# Tuning an antibody Fv against an ArsR-type protein

The target is a bacterial HTH arsR-type domain-containing protein.

Target sequence: MSLPHPNLDQISLANVLSVLGDQTRLAIVGYLACNEGLAVSCGQFSEFGSKTNLSYHLAKLREAGITHTEVAGTSRLISLRRADLDSRFPGLLDSIITAAQELPALERLRDEA

Starting Fv, numbered sequentially along each chain: VH: QVQLQESGPGLVKPSETLSLTCTVSGFSMRSGNIHWVRQAPGKGLEWLGVINHEGQTKYNTPFTSRLTISVDTSKNQFSLKLSSVTAADTAVYYCARGYNRYFDHWGQGTLVTVSS VL: EIVLTQSPDFQSVTPKEKVTITCRASQSVFRYLHWYQQKPDQSPKLLIKHASTLESGIPSRFSGSGSGTDFTLTINSLEAEDAATYYCQQSGSSLRTFGQGTKLEIK

In silico complex, binder last:
Amino acid sequence: MSLPHPNLDQISLANVLSVLGDQTRLAIVGYLACNEGLAVSCGQFSEFGSKTNLSYHLAKLREAGITHTEVAGTSRLISLRRADLDSRFPGLLDSIITAAQELPALERLRDEA
Amino acid sequence: QVQLQESGPGLVKPSETLSLTCTVSGFSMRSGNIHWVRQAPGKGLEWLGVINHEGQTKYNTPFTSRLTISVDTSKNQFSLKLSSVTAADTAVYYCARGYNRYFDHWGQGTLVTVSS
Amino acid sequence: EIVLTQSPDFQSVTPKEKVTITCRASQSVFRYLHWYQQKPDQSPKLLIKHASTLESGIPSRFSGSGSGTDFTLTINSLEAEDAATYYCQQSGSSLRTFGQGTKLEIK
């Protein structure tokens, strides 16, 4: 059984930008960008906030079409929907990730880890 | 500023294990993957594998049986071990930081020669 | 495995001329193709990321283009310091690969 994800044509620019307008969700996306090709479980985000707060943020990212959540037994594996975002909005995700690298929240998370 | 430095013995005997470290500074180990890349003298670049701060790895297919990459977060160090080396493993070995799918910083590289 | 084939392998070039290097992928890597410059006895240096985005601190005479399988690195007015070997690298797959390299020498 899989969690609901928007179809490619349901991914809207306004919603993506709205969802990425949050320091925690930017930090999550930055972490995923550093770990593409590796199986990232939701447990790896424990330093970004409480389990309840993280569940909320991960759901917001998934519902906007920014991430994919795969249920694998008792684990949830999180990945960027990079190909879909690139198809809909060429260059957007990469520009945001590059710009967010200089933001205090992502810098603090990188330094404090 | 981001810095990576490879270190290890410059000479390794055939059939033994090549062992290197990459010491990192200027970034959080959570903020980037460490990739290992090698370059045989006069040849091109060859990707070996990647590791993150959790110790999760991916190895290039030819090396899956011989390569071990590991991390010691308390020392800001990543390690590479390549077993059963031959002269074909003679190369400059680099560590590089992966961020957003590209390698934005590289170490100086360290030459490892496999010779009797 | 995604194979990257660069052209040419070697080119002797005149200063102030335009230089074009191509990289062809055996299957689509979308925009996840990056260019590096390596001078003798030095580490590779990132020039272009994600096909066309210039890395900070790289001169504007360098540019990149392409998507899918066909990519180009352009040096619009070659300078003597640009004599180096250039590599493309893909990350469209979790198994990264490099092109074989293109060596540029100054006439």

All structures and binding outcomes here are computed predictions, not measurements.

## Step 1

After heavy-chain K58A and Y99G and light-chain F30N, how well is the Fv predicted to bind?

Result: Probably less well than the starting design, which remains the incumbent, or best so far.

Heavy-chain Tyr99 rests against target Cys34, Ile97 and Gln101 and hydrogen-bonds to the Ile97 backbone. Glycine keeps almost none of this, and neighbouring heavy-chain Asn100 and Arg101 lose contacts too. The other mutated positions hardly engage the target, so the missing ring is the likeliest cause.

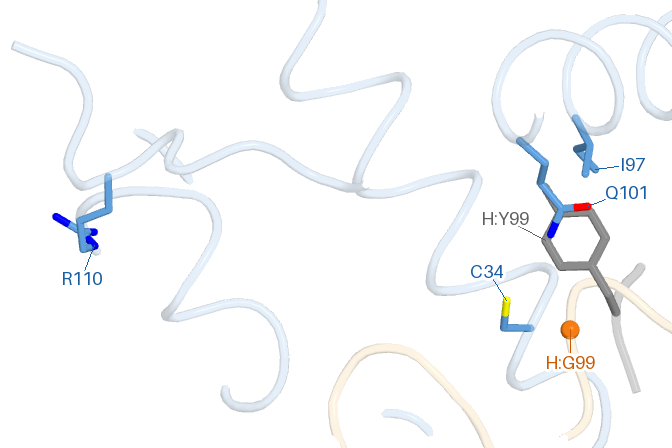
Heavy-chain Y99G, with the old side chain gray, the new residue orange, and target Cys34, Ile97 and Gln101 blue. The close-ups each come from a single predicted structure, whose polar contacts are dashed; some don't hold up in repeat predictions, and the text doesn't count them.

## Step 2

Would heavy-chain S28K and N100I with light-chain Y32W be expected to raise or lower binding?

Result: Lower it sharply, most likely. The incumbent stays.

In the incumbent, heavy-chain Ser28 meets target Arg110, heavy-chain Asn100 hydrogen-bonds to target Arg82 and Asp94, and light-chain Tyr32 to target Asp86. The variant cannot be placed reliably, so its contacts offer no explanation.

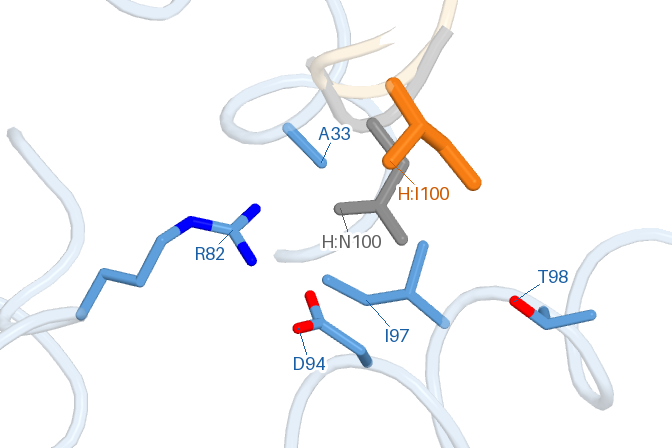
Heavy-chain N100I, laid onto the earlier pose, near target Arg82, Asp94 and Ile97.

## Step 3

Is the Fv predicted to bind more or less avidly with heavy-chain Y99F and light-chain F30R?

Result: More avidly, by prediction. Both mutations are kept.

Heavy-chain Phe99 gives up the hydroxyl's hydrogen bond but preserves the ring's packing. Light-chain Phe30 has no lasting contact, whereas arginine lies against target Ala83 and forms a salt bridge with Asp86. Light-chain Tyr32 also gains a hydrogen bond to target Asp94. Either mutation could be responsible.

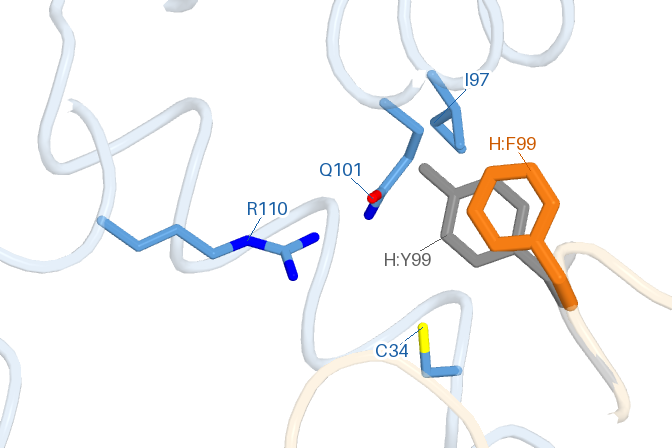
Heavy-chain Y99F beside target Cys34, Ile97 and Gln101.

## Step 4

A colleague asks your opinion: do heavy-chain S31W and G32Y with light-chain H50K help or hurt?

Result: They are predicted to hurt binding and are dropped.

The small heavy-chain residues only graze target Cys34. Their aromatic replacements reach target Arg110, with tryptophan also covering Tyr31, Phe48 and Leu109. But the pose shifts: light-chain position 50 leaves target Asp94, heavy-chain Phe99 leaves target Ile97, and heavy-chain Asn100 loses hydrogen bonds. The added bulk may gain contacts at the expense of existing ones.

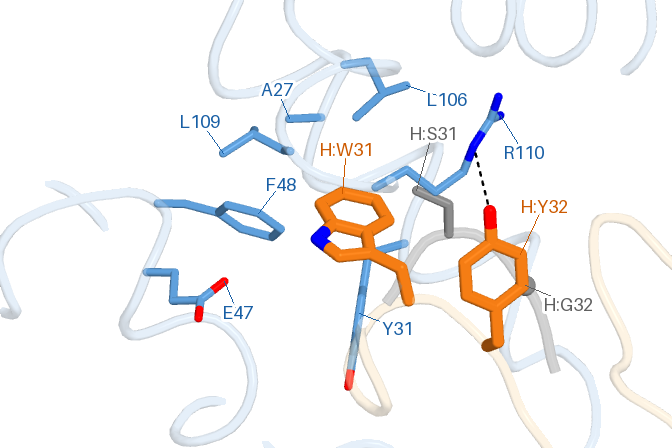
Heavy-chain S31W and G32Y with target Tyr31, Phe48, Leu109 and Arg110.

## Step 5

Would heavy-chain S31N, N33S and E54A be expected to make the Fv bind any differently?

Result: Yes, more strongly, as modelled. This becomes the incumbent.

Heavy-chain position 31 still grazes target Cys34, position 33 still bonds to its backbone, and position 54 still leans on target Gln44. Elsewhere, heavy-chain Asn100 trades its bond to target Asp94 for a backbone pairing with Ala33, and heavy-chain Arg101 regains packing against target Glu36. Smaller side chains at 33 and 54 may let the loops settle better.

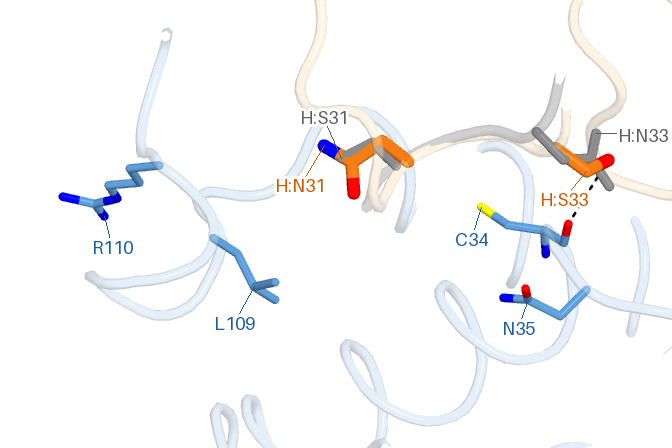
Heavy-chain S31N and N33S near target Cys34 and Asn35.

## Step 6

Up, down or flat: predicted binding after heavy-chain Q56R and F99Y?

Result: Far down, in the prediction. Neither is kept.

Heavy-chain Gln56 hydrogen-bonds to target Gln44 and the Ala39 backbone, while the longer arginine merely skims that patch. Heavy-chain Tyr99 keeps the ring's packing and restores its bond to the target Ile97 backbone. Position 56 therefore looks the likelier cause, though it is not tested alone.

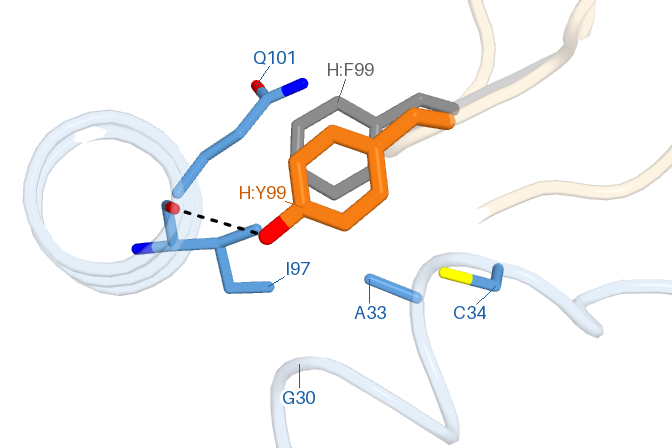
Heavy-chain F99Y with target Ala33, Cys34, Ile97 and Gln101.

## Step 7

How well is the Fv expected to bind after heavy-chain G32V and Q56Y?

Result: Probably far less well. The incumbent holds.

Heavy-chain Tyr56 lies against target Ala39 but loses glutamine's hydrogen bonds, although heavy-chain Asn52 picks one up with target Gln44. Heavy-chain Val32, like glycine, scarcely meets the target. Glycine permits backbone shapes that valine resists, so loop strain may contribute.

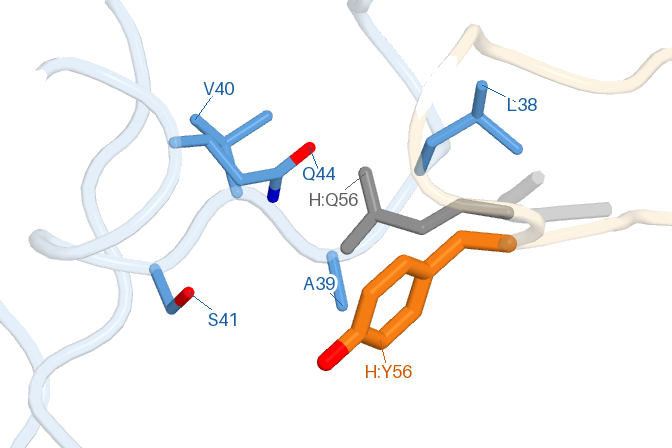
Heavy-chain Q56Y beside target Leu38, Ala39 and Gln44.

## Step 8

Are heavy-chain F99Y and R101E with light-chain Y32F predicted to raise or lower binding?

Result: Lower it, most likely, so all are discarded.

Heavy-chain Arg101 sits between target Glu36 and Arg82, pairing with the acid while close to a like charge. Glutamate simply reverses that compromise. Heavy-chain Tyr99 again adds its bond to target Ile97. Light-chain Phe32 still packs but lacks the hydroxyl that bonds to target Arg82 and Asp86, a plausible cost.

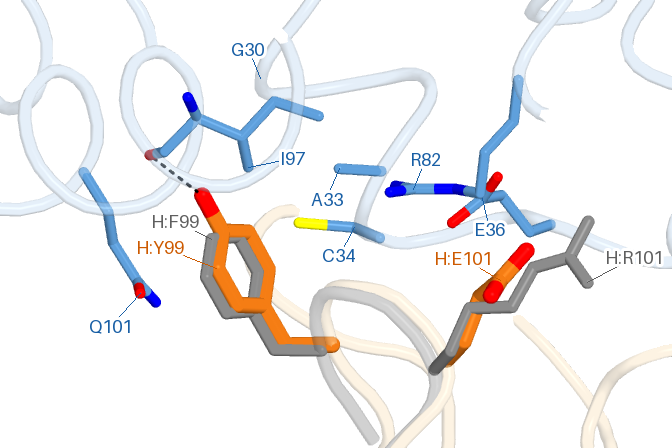
Heavy-chain F99Y and R101E with target Cys34, Glu36, Arg82 and Ile97.

## Step 9

With heavy-chain N52D and N100D, is modelled binding less or more avid?

Result: Far less avid, as computed. The incumbent remains.

Heavy-chain Asn52 hydrogen-bonds to target Asn35, and heavy-chain Asn100 to target Ala33 and Arg82. Aspartate has a similar shape but replaces a hydrogen-bond donor with a charge that is costly to bury. That explanation is tentative, since the variant yields no dependable pose.

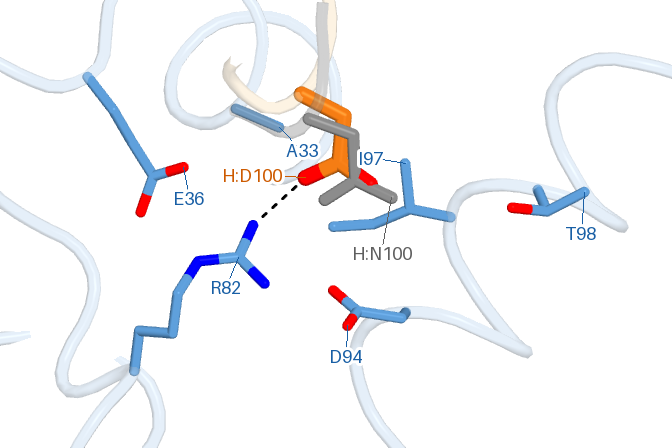
Heavy-chain N100D with target Ala33, Glu36, Arg82 and Asp94.

## Step 10

Your colleague wonders whether heavy-chain R101I with light-chain H50K helps or hurts. What do you say?

Result: Predicted binding is comparable, and the pair is not adopted.

Heavy-chain Ile101 still packs against target Glu36 and Arg82, shedding both arginine's salt bridge and its repulsion. Light-chain Lys50 adds a salt bridge to histidine's contact with target Asp94, but approaches target Arg82. The gains and losses may cancel.

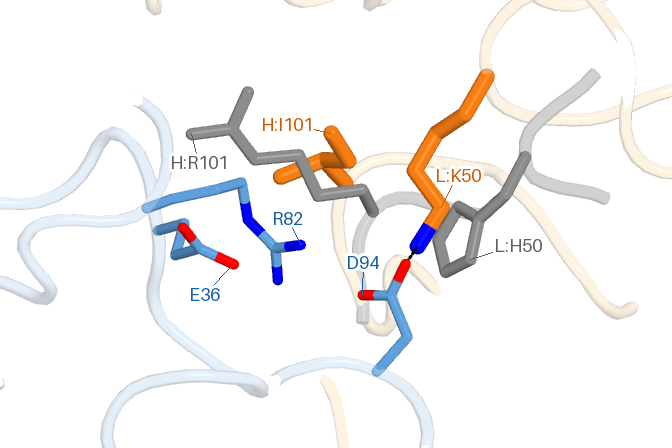
Heavy-chain R101I and light-chain H50K with target Glu36, Arg82 and Asp94.

## Step 11

Would heavy-chain Q56T and light-chain R30N change predicted binding?

Result: Yes, it is expected to strengthen. Both join the incumbent.

Heavy-chain Thr56 loses the bond to target Ala39 but keeps the one to Gln44 and adds packing against Leu38. Heavy-chain Val50 now meets that leucine too, and heavy-chain Asn52 bonds to target Gln44. Threonine's methyl and hydroxyl seem suited to this partly greasy, partly polar patch. Light-chain position 30 largely withdraws from target Ala83, which suggests, without proving, that threonine drives the gain.

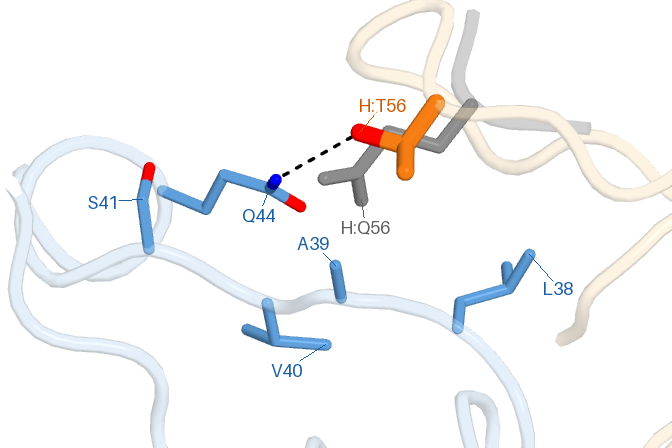
Heavy-chain Q56T beside target Leu38, Ala39 and Gln44.

## Step 12

Up, down or flat: computed binding after heavy-chain H53W, A54T and R101H?

Result: Steeply down, as modelled. None carries forward.

Heavy-chain Trp53 and Thr54 keep the contacts with target Tyr31 and Gln44, respectively. Heavy-chain His101 replaces a salt bridge with hydrogen bonds to target Glu36 and Arg82. However, heavy-chain Arg30 leaves target Tyr31, heavy-chain Ser33 loses its backbone pairing with target Cys34, and heavy-chain Thr56 its bond to target Gln44. The larger residues may displace their neighbours.

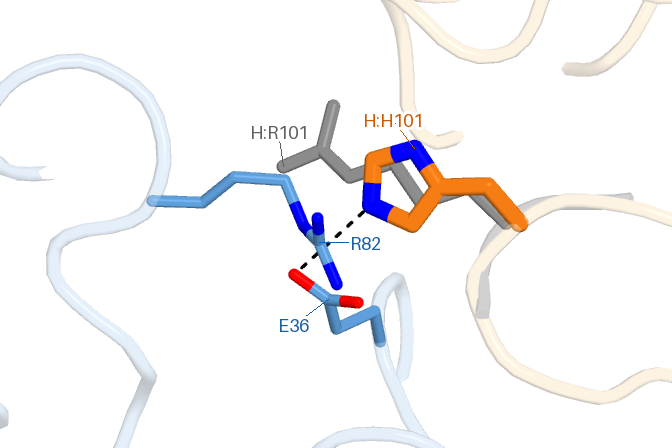
Heavy-chain R101H with target Glu36 and Arg82.

## Step 13

After heavy-chain G32E and light-chain S94R, how well is the Fv predicted to bind?

Result: Probably much less well. Both are set aside.

Light-chain Arg94 rests on target Gly37 just as serine does, and heavy-chain Glu32 makes only glancing contact. Nearby, heavy-chain Asn31 gains a bond to target Asn35, but the packing on target Tyr31 and backbone pairing with Cys34 lost in step 12 vanish again. Replacing glycine may distort this loop.

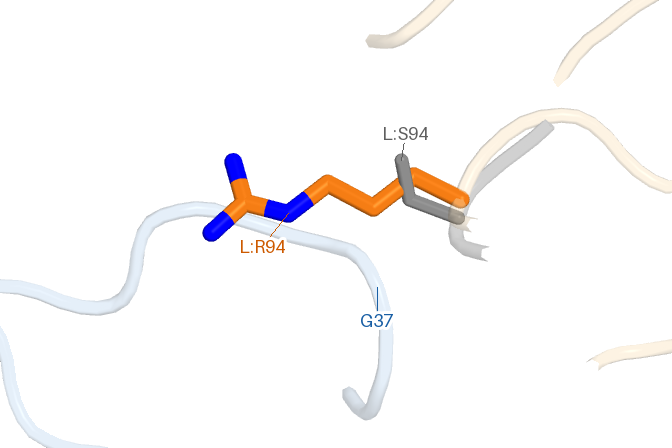
Light-chain S94R beside target Gly37.

## Step 14

Would heavy-chain I51V and N100G be expected to raise or lower binding?

Result: Neither to any real extent, most likely. The incumbent is retained.

Heavy-chain position 51 only brushes target Leu38 either way. Heavy-chain Gly100 loses the bond to target Arg82 but keeps the backbone pairing with Ala33, against which heavy-chain Phe99 now packs. The backbone at position 100 may matter more than the amide.

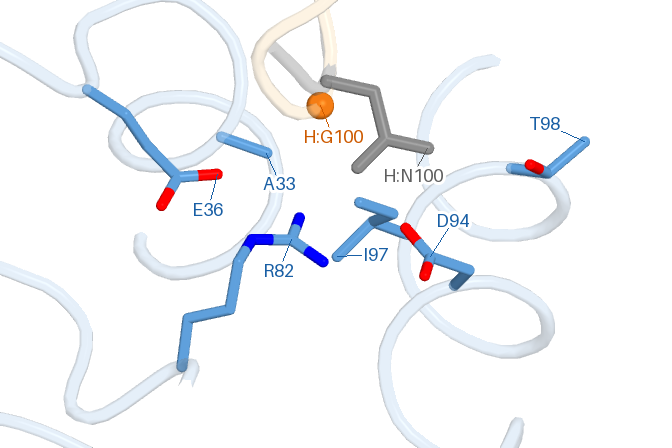
Heavy-chain N100G with target Ala33, Arg82 and Asp94.

## Step 15

Is the variant with heavy-chain H53Q and light-chain Y32D expected to bind less or more avidly?

Result: Far less avidly, by prediction. It is not kept.

Heavy-chain His53 packs against and hydrogen-bonds to target Tyr31, which glutamine hardly reaches. Light-chain Asp32 loses tyrosine's packing on target Arg82 and its bond to Asp86, and light-chain Arg31 loses its salt bridge to that acid. Removing either ring could explain the drop.

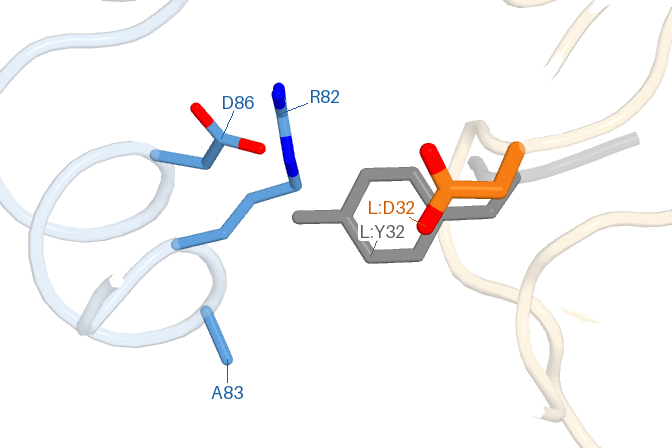
Light-chain Y32D with target Arg82, Ala83 and Asp86.

## What this target wants

The best design is the step 11 incumbent, with a confidently modelled interface and far better predicted binding than the start. It carries heavy-chain S31N, N33S, E54A, Q56T and Y99F, plus light-chain F30N.

Final sequence: VH: QVQLQESGPGLVKPSETLSLTCTVSGFSMRNGSIHWVRQAPGKGLEWLGVINHAGTTKYNTPFTSRLTISVDTSKNQFSLKLSSVTAADTAVYYCARGFNRYFDHWGQGTLVTVSS VL: EIVLTQSPDFQSVTPKEKVTITCRASQSVNRYLHWYQQKPDQSPKLLIKHASTLESGIPSRFSGSGSGTDFTLTINSLEAEDAATYYCQQSGSSLRTFGQGTKLEIK

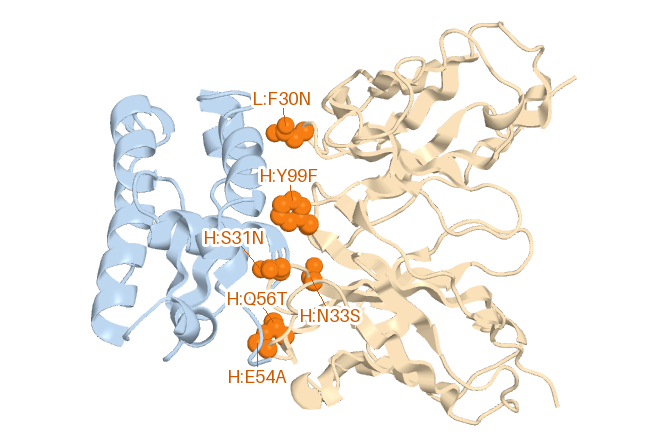
The final complex, with the target pale blue, the binder pale orange and side chains that differ from the start as orange spheres.

Because mutations always come in groups, each preference is an inference. In the heavy chain, the predictions favor a ring at 99, with phenylalanine covering target Cys34, Ile97 and Gln101, and histidine at 53 against target Tyr31. They favor compact heavy-chain residues around target Cys34 to Gln44: Ser33, Asn52, Ala54 and Thr56. In the light chain, they favor Tyr32, whose ring meets target Arg82 and whose hydroxyl reaches Asp86.

Heavy-chain position 100 appears to tolerate glycine, and 101 isoleucine, perhaps because the target's mixed charges there limit what a salt bridge can add.

The predictions argue against replacing heavy-chain Gly32, putting long or bulky residues at heavy-chain 56, making heavy-chain 52 and 100 both acidic, or removing the interface's aromatic rings.